A phenylalanine on a β-strand, just past a short serine-rich loop, was the landmark of this site on an amino acid-binding protein from Bacillota. The binder was a nanobody. All structures and outcomes described here were predicted by computation, and none was tested in the laboratory.

Target sequence: MMKQLSVFAENKKGAINDITKELADANINLYALLTNDSSAFAIVRMIVSDTEKAQEILKKQYLTHLDSVLAVRVSNEVGSLNRLLEDVKECNINIDYLYTTFGWDTPQPIMLIHCEEEEELEISLKNKGYDLM

Starting nanobody: QVQLVESGGGLVQAGGSLRLSCAASGFTFRIILMHWYRQAPGKEREWVAAILVIDGLTHYADSVKGRFTISRDNAKNTVYLQMNSLKPEDTAVYYCNVLEELGGGRLRDYWGQGTQVTVSA

Structure prediction before any mutation:
Amino acid sequence: MMKQLSVFAENKKGAINDITKELADANINLYALLTNDSSAFAIVRMIVSDTEKAQEILKKQYLTHLDSVLAVRVSNEVGSLNRLLEDVKECNINIDYLYTTFGWDTPQPIMLIHCEEEEELEISLKNKGYDLM
Amino acid sequence: QVQLVESGGGLVQAGGSLRLSCAASGFTFRIILMHWYRQAPGKEREWVAAILVIDGLTHYADSVKGRFTISRDNAKNTVYLQMNSLKPEDTAVYYCNVLEELGGGRLRDYWGQGTQVTVSA
């Protein structure tokens, strides 16, 4: 399980730039990013190098929330991501959302998965031999 | 069917107080964020305050900090805006906005019809 920081910002010009600038100024690395928009607001979901520090800085201007997400390293070979998704499908677990990034110390793909049954999915993927972070 | 019903607007003298409410019903998925917006005549709609449903954290526009308080009742799906020390520049139609999170991470928001607040000098 990894910590994910969610930041709620008005959906206006430059909002994501302002958030990433605050992190850069605080020497916090951004490892992964997903944005979800509505007409009024956006949710900026992030994996960062120092989650608690990032939240302390950003909560001064934004509503923030911490979540857990499942992080699965997959091999960088053809079909590896599809095989993972088939294995998740076999668990009969609904995924709320997912996104990908690469490892910071290796070029290995990482799949980030949020669902209500994260603990059940984690156990199932461990039993199938996946490398979970 | 999602419905948002605002109430509590009216005419008040400067320095006075009003409490707005917004009752939300009919959601299929989870509500994650509830807001108040306002629109003065001839101006664009502006955000006023927000409350995060999961933990009750609040955030305010600078123009209303210390004067307005957003809150939510324990039965959930009803949000309030307590407006104190009202000024003529607070005169606007006040709108409730509710953010629903759908499957796949998609977001949908809903707007109420609005309630008029008029602050006389």
């Amino acid at each position: 399980m990894m910590k994910q920081l969610s930041v709620f910002a008005e959906n206006k010009k430059g909002a994501i730039n302002d958030i990433t600038k605050e992190l850069a100024d605080a020497n916090i690395n951004l490892y992964a990013l997903l944005t979800n928009d509505s007409s009024a607001f956006a949710i900026v979901r992030m994996i960062v190098s120092d989650t608690e520090k990032a939240q302390e800085i950003l909560k001064k201007q934004y509503l923030t929330h911490l979540d857990s997400v499942l992080a699965v390293r997959v091999s960088n070979e053809v079909g590896s991501l599809n095989r993972l998704l088939e294995d998740v499908k076999e668990c009969n677990i609904n995924i709320d959302y997912l996104y990908t990034t690469f490892g910071w110390d290796t070029p290995q793909p990482i799949m980030l998965i949020h669902c209500e049954e994260e603990e059940e999915l984690e156990i199932s993927l461990k039993n199938k031999g996946y490398d979970l972070m | 069917q999602v419905q948002l019903v605002e109430s509590g607007g009216g005419l008040v003298q400067a320095g006075g107080s009003l409490r707005l409410s917004c009752a939300a019903s009919g959601f299929t998925f989870r509500i994650i964020l509830m807001h108040w917006y306002r629109q003065a005549p001839g101006k664009e709609r502006e955000w006023v305050a927000a409350i995060l449903v999961i933990d009750g954290l609040t955030h305010y526009a600078d123009s209303v900090k210390g004067r307005f308080t957003i809150s939510r009742d324990n039965a959930k799906n009803t949000v309030y805006l307590q407006m104190n020390s009202l000024k003529p520049e607070d005169t606007a139609v006040y709108y409730c906005n509710v953010l629903e999170e759908l499957g796949g991470g998609r977001l949908r928001d809903y707007w109420g019809q609005g309630t008029q607040v008029t602050v006389s000098a």

Numbering ran sequentially along each chain, not by an antibody scheme. At the start, that phenylalanine, target F41, lay against binder L33, H35 and W47, while CDR2 met target F8, Q61, L63 and H65. In CDR3, E101 formed a salt bridge with target R45, L107 covered target N36, D37, S38 and I43, and D109 hydrogen-bonded to the target's S38–A40 loop. Each design was compared with its parent sequence, the best one up to that point.

The first design, L52->F with I54->V in CDR2, was predicted to be neutral, and the parent sequence stayed. F52 reached beyond target F8 to L63 and H65, while the shorter V54 largely withdrew from H65. These shifts, with others around target F41, may have cancelled out.

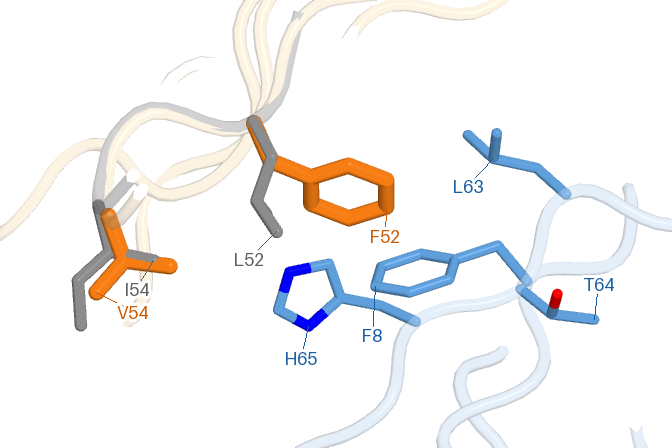
L52->F and I54->V near target F8, L63 and H65, with the old binder laid onto the new pose, old side chains gray, new ones orange and target residues blue. These views use one predicted model apiece and draw its polar contacts as dashes; the discussion ignores those that don't recur across predictions.

At the same positions, L52->I with I54->F ranked far lower. I52 kept target F8 and added L63, but F54 lost the packing against target H65 and found no stable partner. The ring may have fitted poorly there, although its effect was not isolated.

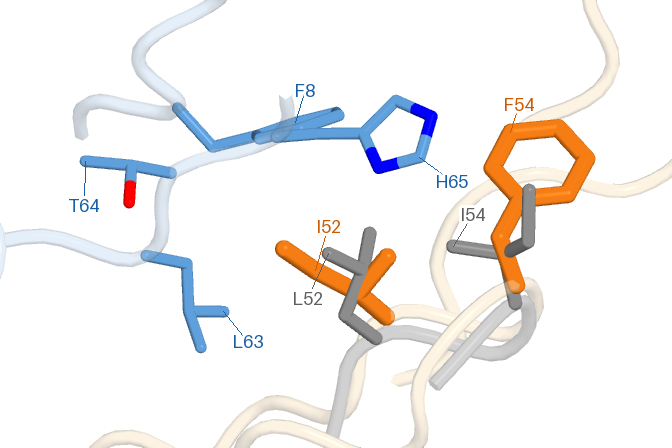
L52->I and I54->F beside target F8, L63 and H65.

Combining L33->I in CDR1 with L99->Y in CDR3 was predicted to be strongly deleterious. I33 still met target F8 and F41. Where L99 had only grazed target S38 and F41, tyrosine hydrogen-bonded to both, but binder L107 and D109 stopped packing against S38. The larger residue may have made its bonds at its neighbours' expense.

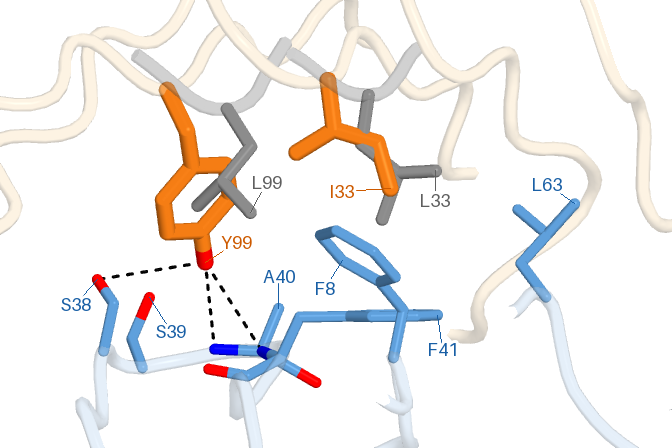
L33->I and L99->Y with target F8, S38 and F41.

With L33->V and L107->F, the modelled interface deteriorated sharply. The leucines had covered the target's F8/F41 pair and its N36–S38 stretch, respectively. The new binder could not be placed reliably, so no contacts were available to explain the loss.

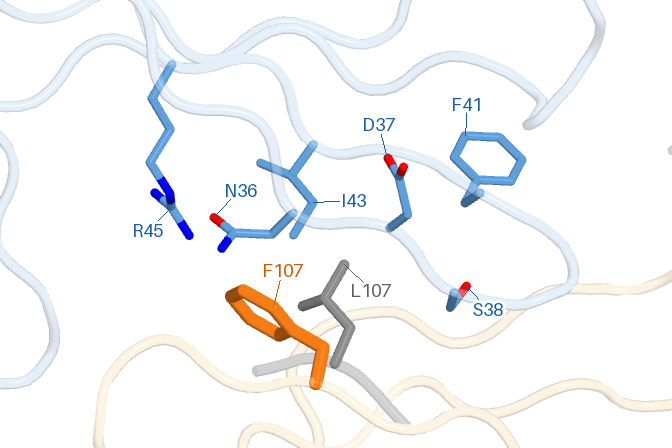
L107->F near target N36, S38 and I43.

A design carrying L33->M, L99->S and L107->R ranked far below the parent sequence. M33 retained target F8 and F41, and S99 made no lasting contact. R107 hydrogen-bonded to target N36, S38 and the F41 backbone but gave up leucine's packing on D37 and S38. Polar bonds may have been a poor exchange for that nonpolar cover.

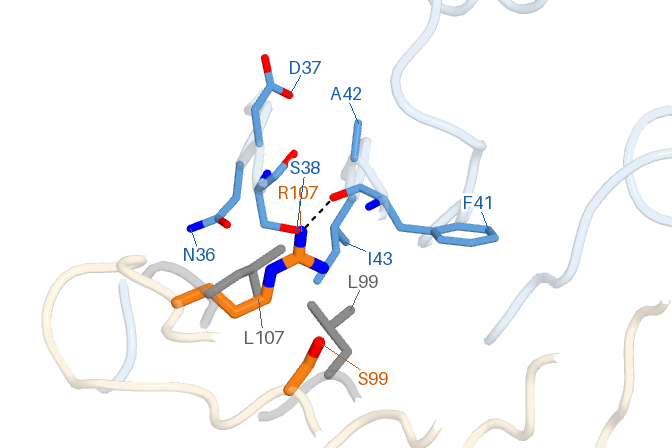
L107->R and L99->S among target N36, S38, F41 and I43.

L57->P in CDR2, together with L107->N, was predicted to weaken binding. Position 57 remained at the margin, near target L63. N107 replaced all of leucine's packing with a hydrogen bond to the target N36 backbone, and binder D109 lost its bond to the target S38 side chain. This again suggested a need for leucine's shape and nonpolar surface.

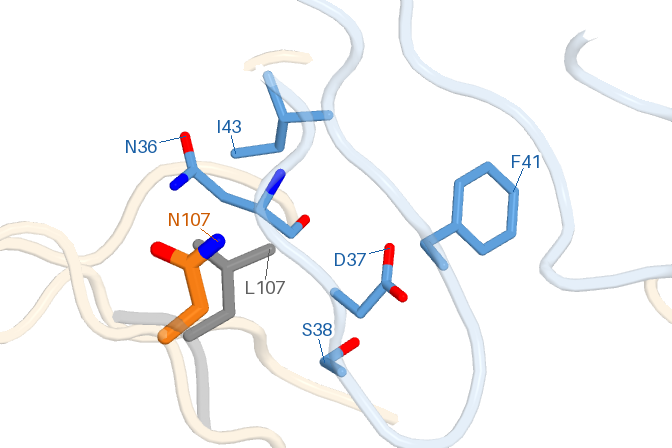
L107->N beside target N36, D37, S38 and I43.

The replacements I54->L, T58->M and D109->T were predicted to be very harmful. Previously, I54 had rested against target H65, T58 had skimmed target L63, and D109 had held the serine loop. No dependable binding geometry emerged afterwards, leaving the lost carboxylate a plausible but unproven cause.

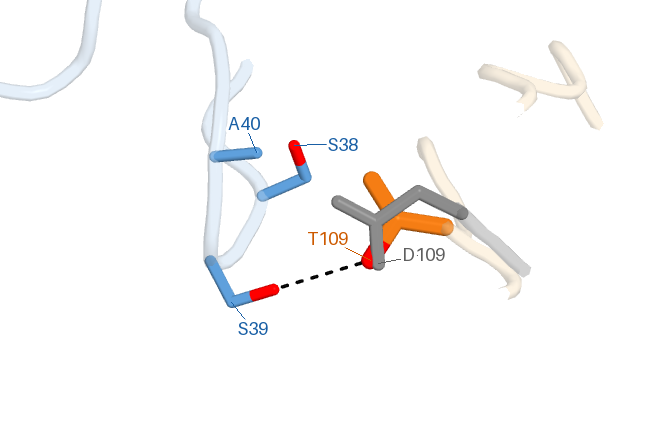
D109->T at target S38, S39 and A40.

Pairing L33->M with L57->S was predicted to be beneficial, and this design became the parent sequence. M33 kept target F8 and F41 and also reached L63, which S57, like the leucine before it, only brushed. Flexible methionine may have suited the aromatic patch, or serine the largely unengaged edge position. The earlier design containing M33 had therefore probably suffered from its other replacements.

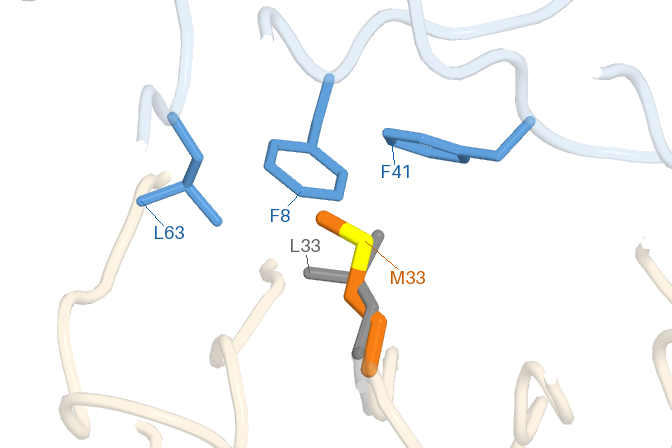
L33->M with target F8, F41 and L63.

After I32->V and H35->M in CDR1, the modelled interface improved, and both were carried forward. V32 lost a faint contact with target I43, while M35 lay against target F41 as histidine had. A pliable, nonpolar thioether may have matched the ring better than imidazole did, but the contacts alone did not explain the gain.

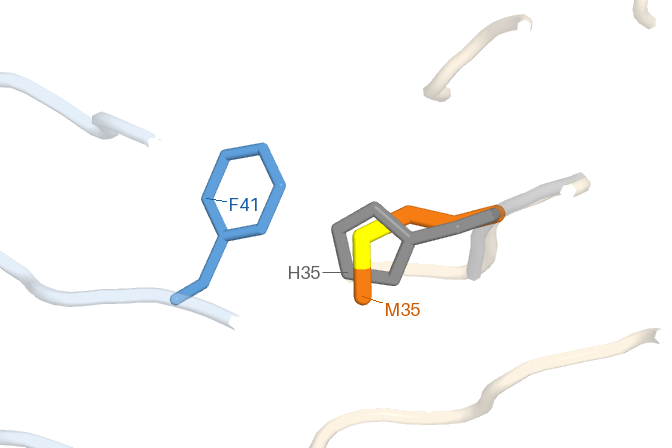
H35->M next to target F41.

In CDR2, I51->L with D55->T ranked lower. Position 51 stayed in marginal contact with target L63, and position 55 went from grazing target T64 and H65 to grazing only H65. Such small differences offered no clear explanation.

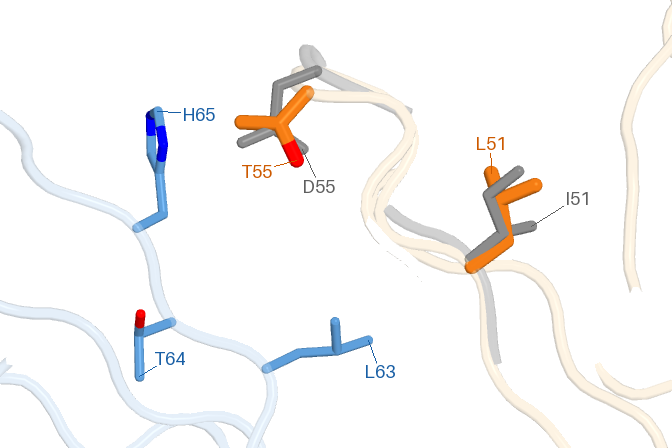
D55->T and I51->L near target L63, T64 and H65.

Together, I54->V, G103->P and G105->A were predicted to strengthen binding, and all three entered the parent sequence. V54 maintained the packing against target H65, and position 103 remained barely in reach of target D96. A105 kept its backbone hydrogen bond to target N36, lost the one to D96, and gained packing against Y97. Replacing two glycines may also have stiffened CDR3, lowering the cost of ordering it, though no single replacement could be credited.

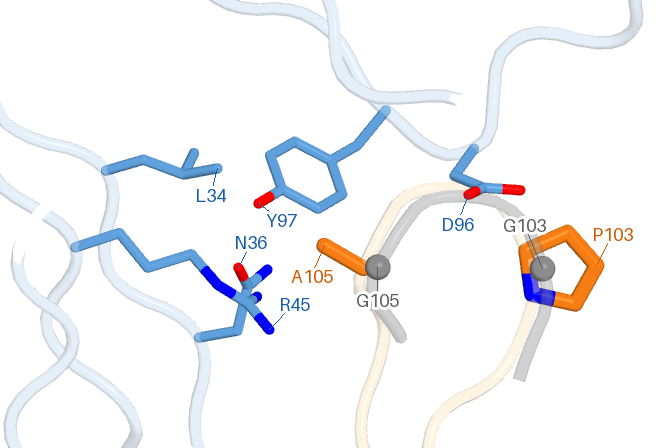
G105->A and G103->P with target N36, D96 and Y97.

E101->I with L107->F was predicted to be severely deleterious, and the complex had no trustworthy pose. Isoleucine could not replace glutamate's salt bridge to target R45. Both designs containing F107 had now lacked a reliable placement, suggesting that the surface around target N36 and I43 accommodated a ring poorly, although each carried another replacement.

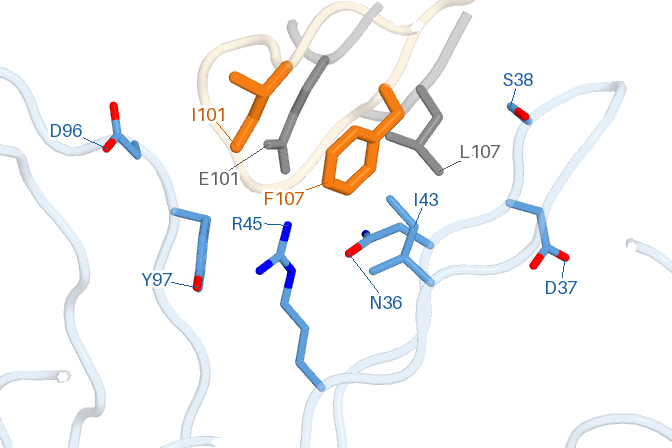
L107->F and E101->I near target N36, I43 and R45.

Introducing M33->Y and M35->I made the modelled interface deteriorate greatly. Both positions still met target F41, and Y33 kept target F8 while adding L63. In the binder framework, Y37 came against F41, but W47 left both F41 and target E10. The more rigid side chains may have forced a less favourable arrangement around the ring.

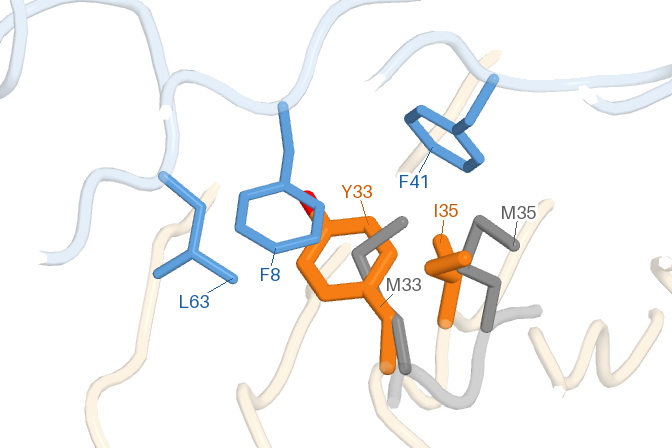
M33->Y and M35->I beside target F8, F41 and L63.

The design with H59->R, G104->P and D109->R ranked much lower. R59 reproduced histidine's contacts with target Q61, Y62 and L63. P104, which has no amide hydrogen, lost the backbone bond to target D96. R109 reached target A40 and F41 but no longer bonded to S38 or S39, so the CDR3 replacements seemed the likelier causes.

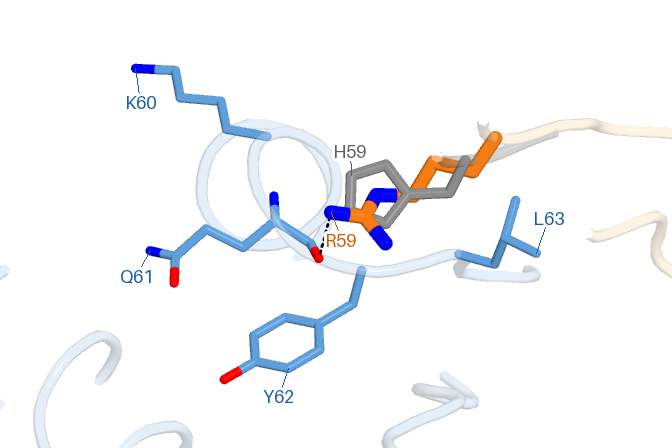
H59->R alongside target Q61, Y62 and L63.

S57->K, G104->P and D109->G were predicted to weaken binding greatly. K57 gained a hydrogen bond to the target T64 backbone. That apparently could not offset P104 losing the bond to target D96 and G109, with no side chain, surrendering the network on the serine loop.

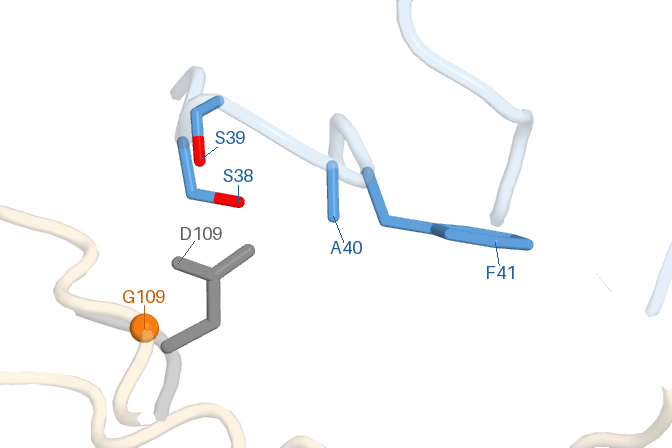
D109->G at target S38, S39, A40 and F41.

Combined, V54->L and L107->D were predicted to be highly harmful. L54 still rested against target H65. D107 kept target I43 and formed a salt bridge with R45, yet abandoned N36, D37 and S38. As with arginine and asparagine here, a new polar interaction seemed insufficient to repay the lost packing.

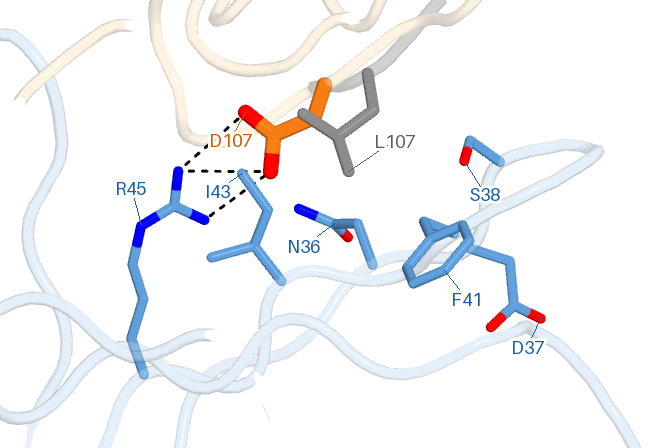
L107->D among target N36, S38, I43 and R45.

With N97->W and D109->S in CDR3, the design ranked far lower. W97 packed against target F41, where asparagine had only brushed A40, but binder W47 lost target E10 and F41. S109 scarcely reached the serine loop, probably because a short, neutral hydroxyl could not accept hydrogen bonds as the carboxylate had.

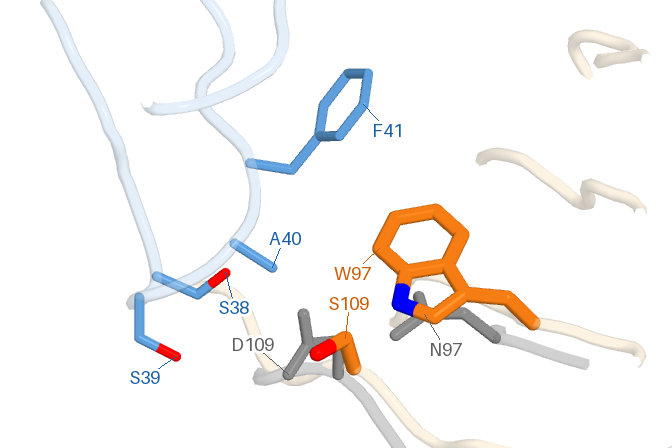
D109->S and N97->W with target S38, S39, A40 and F41.

The best design overall carried I32->V, L33->M, H35->M, I54->V, L57->S, G103->P and G105->A. It ranked far higher than the starting nanobody, and its interface was predicted with confidence.

Final sequence: QVQLVESGGGLVQAGGSLRLSCAASGFTFRIVMMMWYRQAPGKEREWVAAILVVDGSTHYADSVKGRFTISRDNAKNTVYLQMNSLKPEDTAVYYCNVLEELPGARLRDYWGQGTQVTVSA

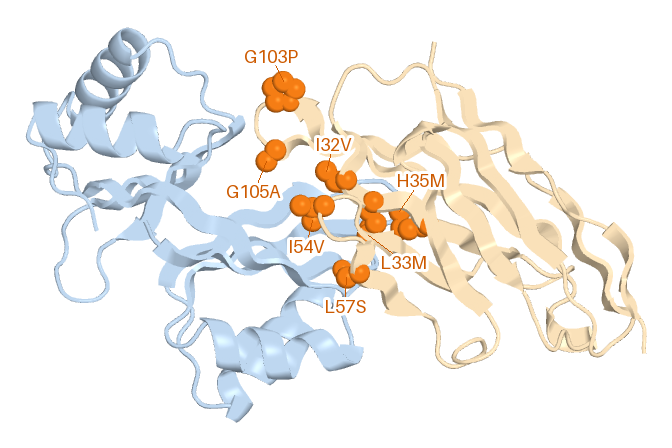
The whole final complex, with the target pale blue, the binder pale orange and side chains that differ from the start as orange spheres.

The predictions favored flexible, nonpolar cover for target F8 and F41, supplied by binder M33 and M35 with support from W47 and L52. Alongside these, V54 met target H65 and H59 engaged target Q61–L63. In CDR3 they favored glutamate at 101 opposite target R45, glycine at 104 for the backbone bond to target D96, leucine at 107 across target N36–S38 and I43, and aspartate at 109 for the serine loop. Proline at 103 and alanine at 105 were accommodated together.

They disfavored proline at 104, the Y33/I35 pair, and new polar bonds gained by sacrificing existing packing. Every design that replaced binder L107 or D109 ranked lower, always with other replacements present, which made those two the residues that seemed most worth preserving.